# Side-chain edits to a minibinder against a sorting-domain protein

The target was a secretion system C-terminal sorting domain-containing protein from Candidatus Sulfopaludibacter sp. SbA4.

Target sequence: MALRSQLIYISLFLLATTVSTRGQLRPITAPTGQPVVFPSEVVIVSRHGVYPPRINRPQGPFVLHIENRFANHEEVFTLVRDGSTTALLQLTTSRSKARDYAAMDLQPGLYHLQFRNNPKFSVDIAITN

Starting 63-residue minibinder: QTKYFRVKTLNGQTLRGTVAGTADFTYRGKTKRKPTTIVLSPANDDEEFDDDFDDLFDFDGFD

Predicted starting complex, target first:
Amino acid sequence: MALRSQLIYISLFLLATTVSTRGQLRPITAPTGQPVVFPSEVVIVSRHGVYPPRINRPQGPFVLHIENRFANHEEVFTLVRDGSTTALLQLTTSRSKARDYAAMDLQPGLYHLQFRNNPKFSVDIAITN
Amino acid sequence: QTKYFRVKTLNGQTLRGTVAGTADFTYRGKTKRKPTTIVLSPANDDEEFDDDFDDLFDFDGFD
């Protein structure tokens, strides 16, 4: 009786603790409804190349902001980790949307933003501890 | 007057973004201004977005 009741309470406590830990996953709005502020990194793409060609940031959440200044604005940007072909994220621009935004929290390492229509261009993104 | 734009996340969410801070930078010999901080919040179902909010930044130079 008492041992089984203690196991039930311990299991329920562990489950509640787990839910509380998961409740810390990236709140976009503060618990009081206040906005969450993220740093942003702007990448400008044009016939003159990319700016900046490299982003260096400490680990932490940020917004990647793409500005496509080619006349037709058409591009697909694919984020990959160095040495990988797996797309972590895609951003798109078009004639009706010359910019795109993505929020991310990358683990330390080197990443590349690859360009579909302009494959000679790329942006290096280095995330440090 | 506050302009909102869409911000996607790695897990497929769409968030509402607006510019909180800016800074100058030099681009091809000209001083320009860019966002440095973005405020993120949940997107509402009937939210009006302005995904083309050039009014706050000088990104001219399509050539």

All structures and binding effects described here were computed rather than measured.

Binder strand 1 paired with target Y101 and A103, and strand 3 with target V36, F38 and S40. The binder's acidic, phenylalanine-rich tail lay across target I44, R69 and R99. Each step edited the best design so far, called the parent. Residues below belong to the binder unless assigned to the target.

## 1. K34->A + T36->S

In strand 3, K34 rested on target V42, and T36 paired with target S40. The predicted affinity class was unaltered, and the parent stayed. Both contacts survived, suggesting that neither needed the larger side chain.

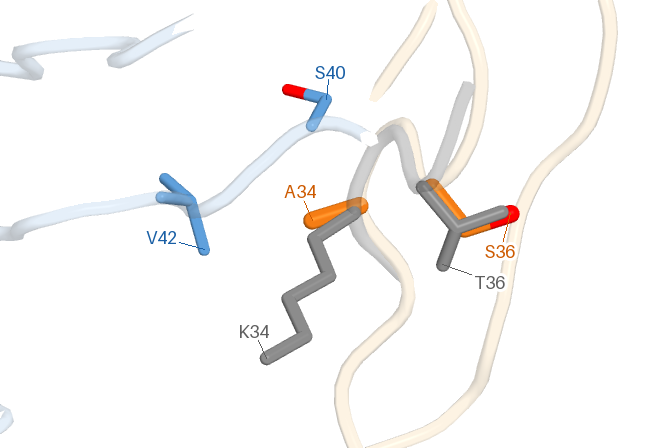
K34->A + T36->S near target S40 and V42, with old side chains gray, new ones orange and target residues blue. Only one of the repeated predictions is pictured each time, with dashes for its possible hydrogen bonds; the text follows the consensus of the predictions, so the two can differ.

## 2. K8->I + I38->L + V39->I

K8 paired with target Y101 and A103, touched L89 and A102, hydrogen-bonded to Q90 and formed a salt bridge with D100. I38 lay on target S40 and V63, and V39 on target P35. The change was predicted to be neutral and was not kept. The strand 3 contacts persisted. I8 lost the lysine's polar contacts but retained the backbone pairing, which may have mattered more.

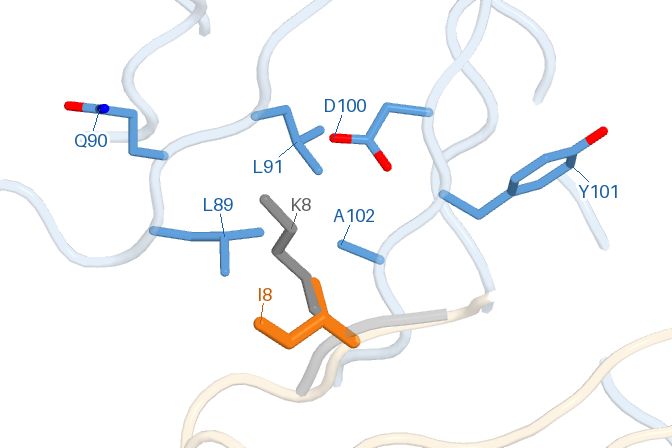
K8->I beside target L89, Q90, D100 and A102.

## 3. Y27->R + L40->D + F62->V

Y27 lay against target Y51, L40 against target F38 and V63, and F62 against target R69. Binding was expected to be far weaker than the parent's. The pose shifted, R27 found no lasting partner, and V62 only grazed target H48. D40 lost the backbone pairing with target V36, plausibly because a carboxylate suited this hydrophobic patch poorly.

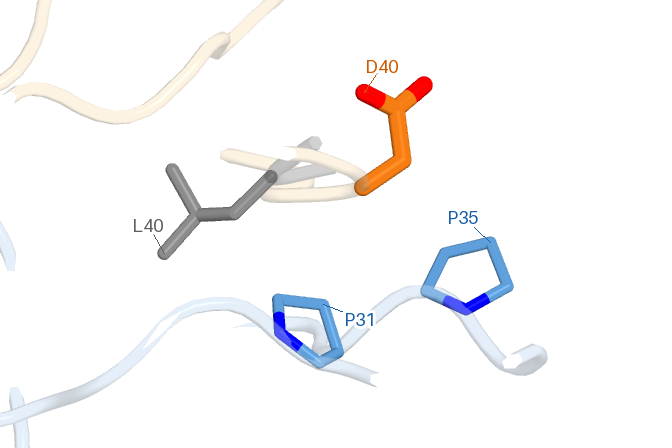
L40->D near target P31 and P35, with the old binder superimposed on the new pose.

## 4. K8->N + Y27->E

K8 reached target D100 from strand 1, while Y27, in strand 2, met target Y51. The predicted affinity class was compromised. N8 kept only its backbone pairing, and E27 still touched target Y51. Since step 2 had tolerated losing the lysine, the missing aromatic ring was the likelier cause.

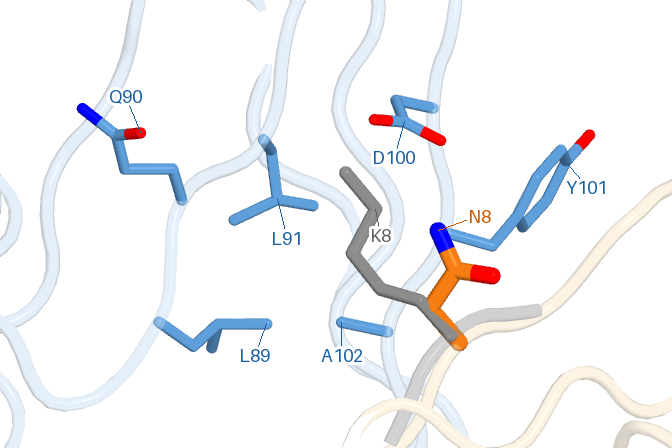
K8->N beside target L89, Q90 and D100.

## 5. V7->I + I38->L

V7 sat against target Y101, A102 and A103, and I38 against target S40 and V63. The change was predicted to hurt binding severely. L38 preserved its contacts, as in step 2. I7 additionally reached target V63, while K8 lost its pairing with target Y101, so the extra bulk may have pried the strands apart.

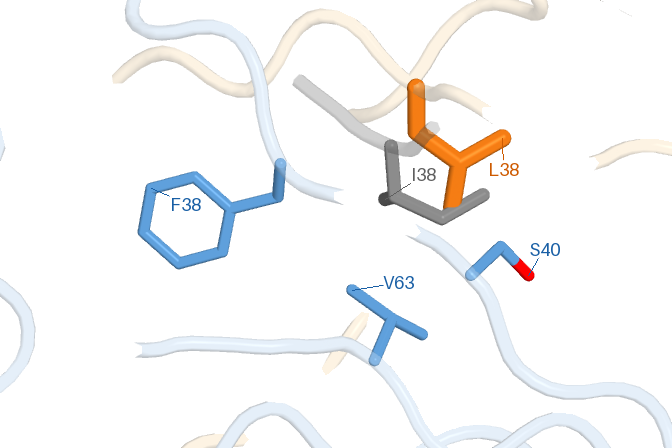
I38->L beside target F38, S40 and V63.

## 6. T36->G + L40->V + G61->D

T36 and L40 paired with target S40 and V36, respectively, whereas G61, in the tail, had no stable partner. Expected binding was on par with the parent's, which was retained. Both pairings held, although V40 fell short of target V63, and D61 remained free. A smaller hydrophobic residue apparently sufficed at position 40.

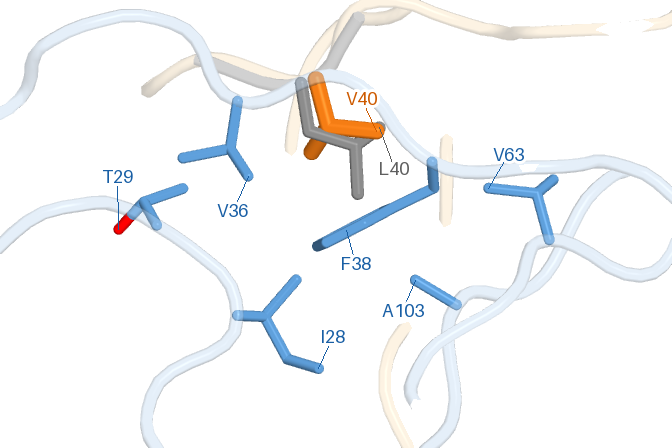
L40->V near target V36, F38 and V63.

## 7. V7->L + F53->R + F59->I

V7 adjoined target Y101 to A103. In the tail, F53 brushed target R99 and Y101, and F59 covered target V42, I44, E67 and R69. The edits lowered the predicted affinity class. L7 lost target A102, R53 held no steady contact, and I59 kept only target I44. K8 also lost its salt bridge, so either crowding in strand 1 or poorer tail coverage could have been responsible.

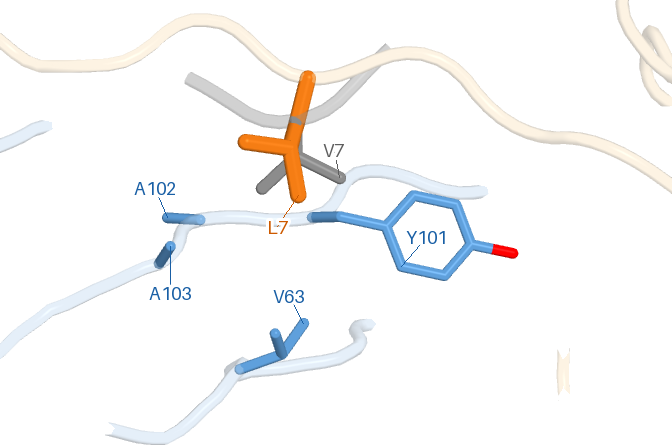
V7->L among target V63, Y101, A102 and A103.

## 8. T18->S + T36->S

T18, in strand 2, did not engage the target, and T36 paired with target S40. The change was predicted to help binding, and this variant became the parent. Neither serine altered its own contacts, but D52 gained target S96 and F62 gained target Y51. Any effect was probably indirect, and T36->S had brought no gain alongside K34->A.

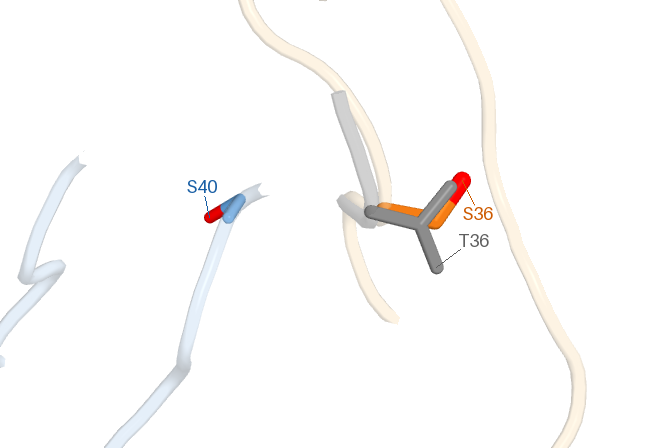
T36->S beside target S40.

## 9. V7->T + P35->M

V7 touched target Y101 to A103, and P35, in strand 3, touched target H65. Much weaker binding than the parent's was expected. T7 kept the valine's neighbors, and M35 added target Y101 and a backbone hydrogen bond to target S40. A hydroxyl in a nonpolar site, or the loss of proline's rigidity, may have outweighed these gains.

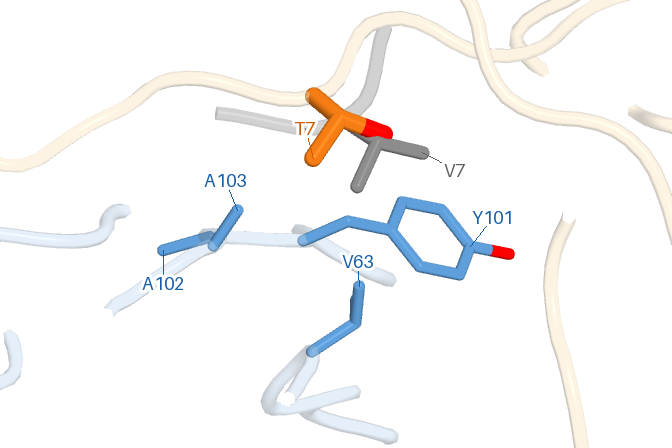
V7->T among target V63, Y101, A102 and A103.

## 10. G21->N + E47->D + D58->N

Neither G21, in strand 2, nor the loop residues E47 and D58 had a lasting target contact. The predicted affinity class improved, and all three edits passed into the new parent. The replacements also stayed off the target, but D52 gained hydrogen bonds with target A98 and R99, and T37 reached target F38. The contacts did not reveal which edit was responsible.

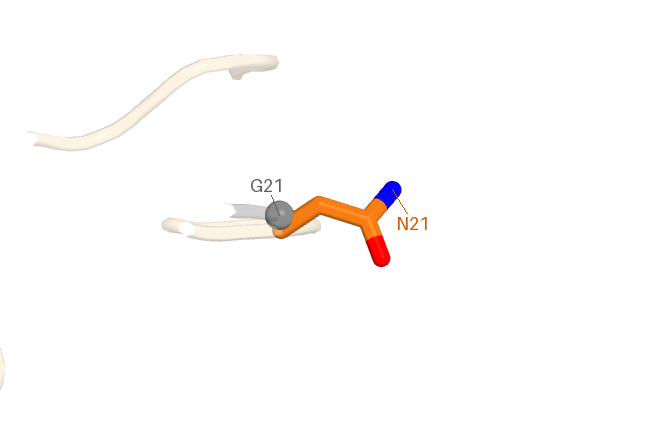
G21->N, with no target residue close enough to be drawn.

## 11. D52->N + F57->M + F59->H

D52 bonded to target A98 and formed a salt bridge with target R99. F57 touched target H65, and F59 spanned target V42, I44, H65, E67 and R69. The change was predicted to hurt binding. N52 bonded to target S96 instead, and H59 kept only target R69. M57 took over part of the vacated surface, apparently too little to offset the lost charge and phenyl rings.

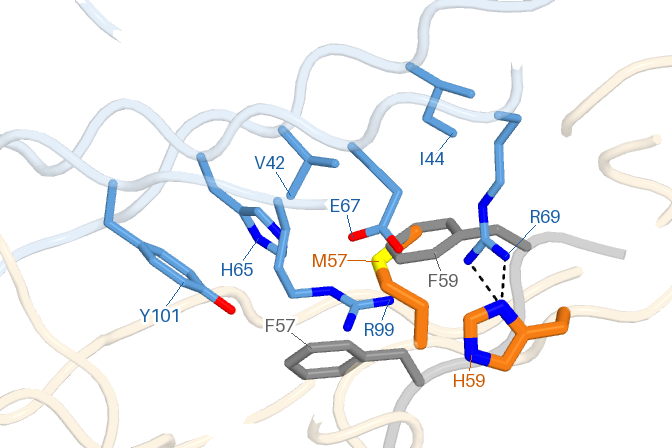
F57->M + F59->H near target V42, I44, H65, E67 and R69.

## 12. F5->W + D60->W

F5, in strand 1, leaned on target Y101, while D60 skimmed target R69. Expected binding fell far below the parent's. W5 still met target Y101, W60 found no stable partner, and D52 lost its hydrogen bonds with target A98 and R99. The larger rings may have displaced the tail.

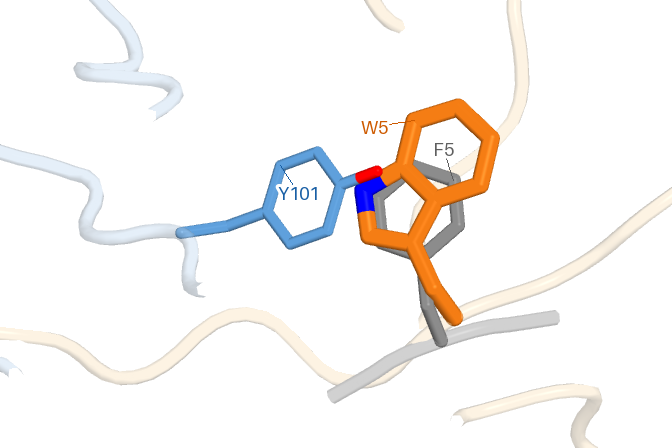
F5->W beside target Y101.

## 13. L10->Y + F57->L + F59->I

L10, in the loop after strand 1, nestled among target Q24, L88, L89 and M104. F57 and F59 both touched target H65, with F59 extending to I44 and R69. The predicted affinity class dropped. Y10 met target L25 instead, perhaps being too large for the leucine's site. L57 moved onto target V42, I44 and E67, while I59 again kept only target I44.

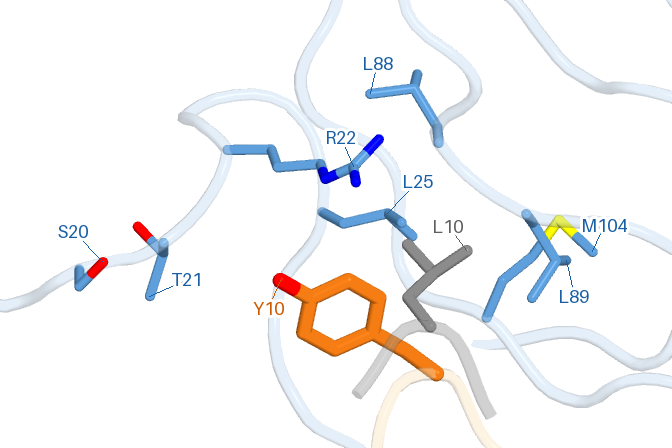
L10->Y near target L25, L88, L89 and M104.

## 14. D52->Q + F57->Y + F62->V

D52 engaged target A98 and R99, and F57 target H65. F62 lay on target I44 and Y51, its backbone bonded to target S46. The change was predicted to impair binding. Y57 preserved its contact, but Q52 scarcely reached target R99, and V62 exchanged target Y51 and S46 for R69. The lost salt bridge and the smaller residue at 62 were both plausible causes.

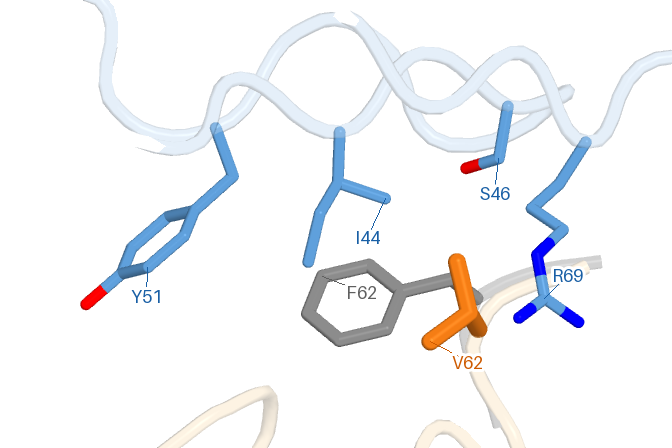
F62->V near target I44, S46, Y51 and R69.

## 15. F5->W + V39->K + L40->V

F5 contacted target Y101, V39 grazed target P35 to V37, and L40 rested on target F38 and V63. Binding was expected to be far weaker than the parent's. W5 added a hydrogen bond to target Y101, K39 lay on target P35 and V37, and V40 lost target V63. L40->V had been tolerated in step 6, so suspicion fell on the recurring tryptophan or the new charge beside nonpolar residues.

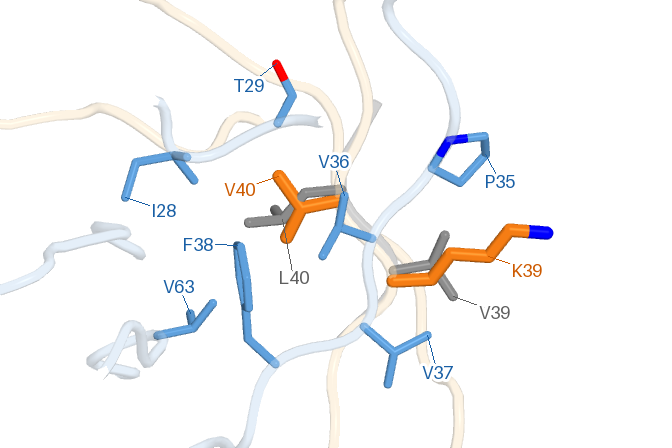
V39->K + L40->V near target P35, V37, F38 and V63.

## 16. F59->I + F62->I

F59 covered target V42, I44, H65, E67 and R69, and F62 covered target I44 and Y51. The predicted affinity class declined. I59 retained only target E67 and R69, while I62 touched target I44 and R69 but lost Y51. Branched aliphatic side chains seemed unable to cover this broad surface as the rings had.

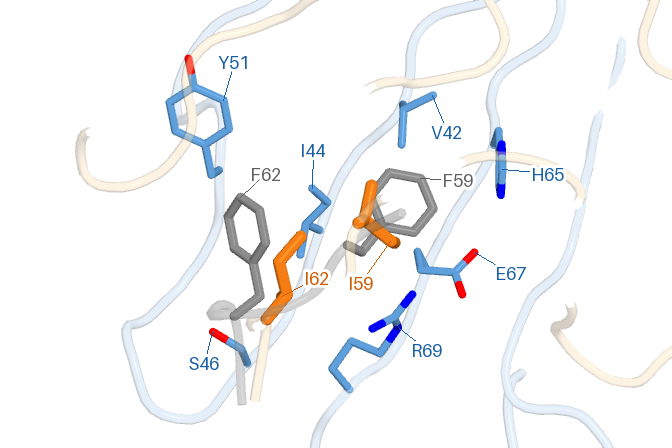
F59->I + F62->I near target I44, Y51, H65, E67 and R69.

## 17. A20->E + F53->D + F57->A

A20, in strand 2, lightly touched target V37, F53 brushed target R99 and Y101, and F57 met target H65. The change was predicted to weaken binding. E20 settled on target V37, but D53 and A57 only skimmed target R99, and D52 lost its bond to target A98. Removing both rings may have loosened the tail.

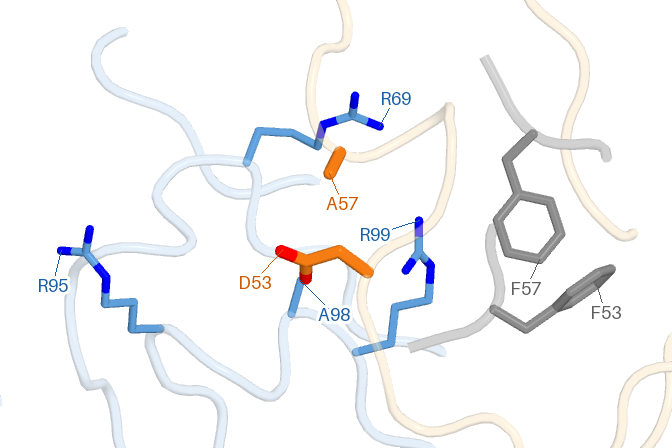
F53->D + F57->A near target R69, A98 and R99, with the old binder superimposed on the new pose.

## 18. K8->I + T9->H + Y27->A

K8 formed its salt bridge with target D100, T9 touched target I28, and Y27 touched target Y51. Far weaker binding than the parent's was expected. I8 kept the backbone pairing, H9 added a hydrogen bond to target I28, and A27 still met target Y51, but D52 lost its salt bridge with target R99. K8->I had been tolerated earlier, pointing to the bulkier residue at 9 or the missing ring at 27.

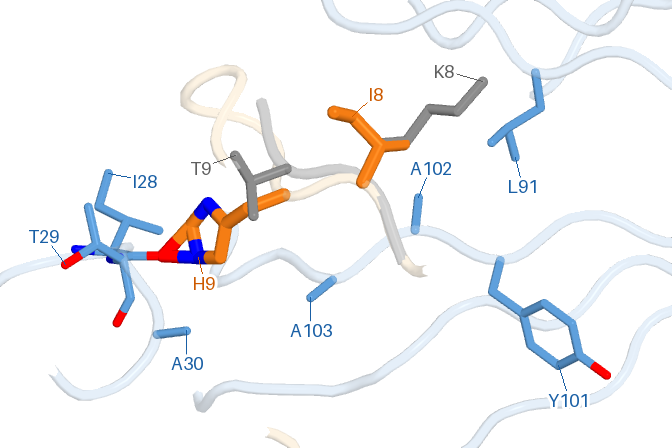
K8->I + T9->H near target I28, Y101, A102 and A103.

## What the predictions favor

The best design came from step 10 and carried T18->S + G21->N + T36->S + E47->D + D58->N. It was predicted to bind far better than the start, with a confidently modeled interface.

Final sequence: QTKYFRVKTLNGQTLRGSVANTADFTYRGKTKRKPSTIVLSPANDDDEFDDDFDDLFNFDGFD

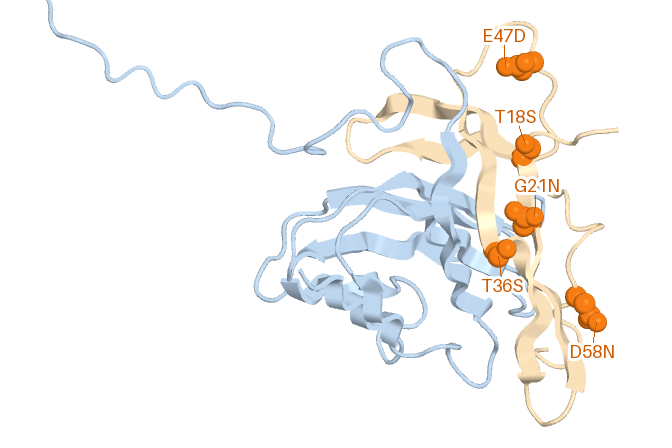
The final complex, with the target pale blue, the binder pale orange and side chains that differ from the start as orange spheres.

Because edits always came in groups, individual preferences remain inferences. The predictions favor backbone pairing through binder positions 8, 36, 38 and 40, where some side-chain variation was tolerated. Around it, they favor a compact valine at 7, phenylalanine at 5, leucine at 10 and a hydrophobic residue at 40. They also favor tyrosine at 27 against target Y51, aspartate at 52 against target R99, and phenylalanines at 57, 59 and 62 over the surface formed by target I44, Y51, H65 and R69.

They disfavor tryptophan at 5, larger or polar residues at 7, charge at 39 or 40, neutralizing D52 and stripping the tail of its rings. The predicted gains came with those anchors intact and with modest edits to side chains outside the interface contacts.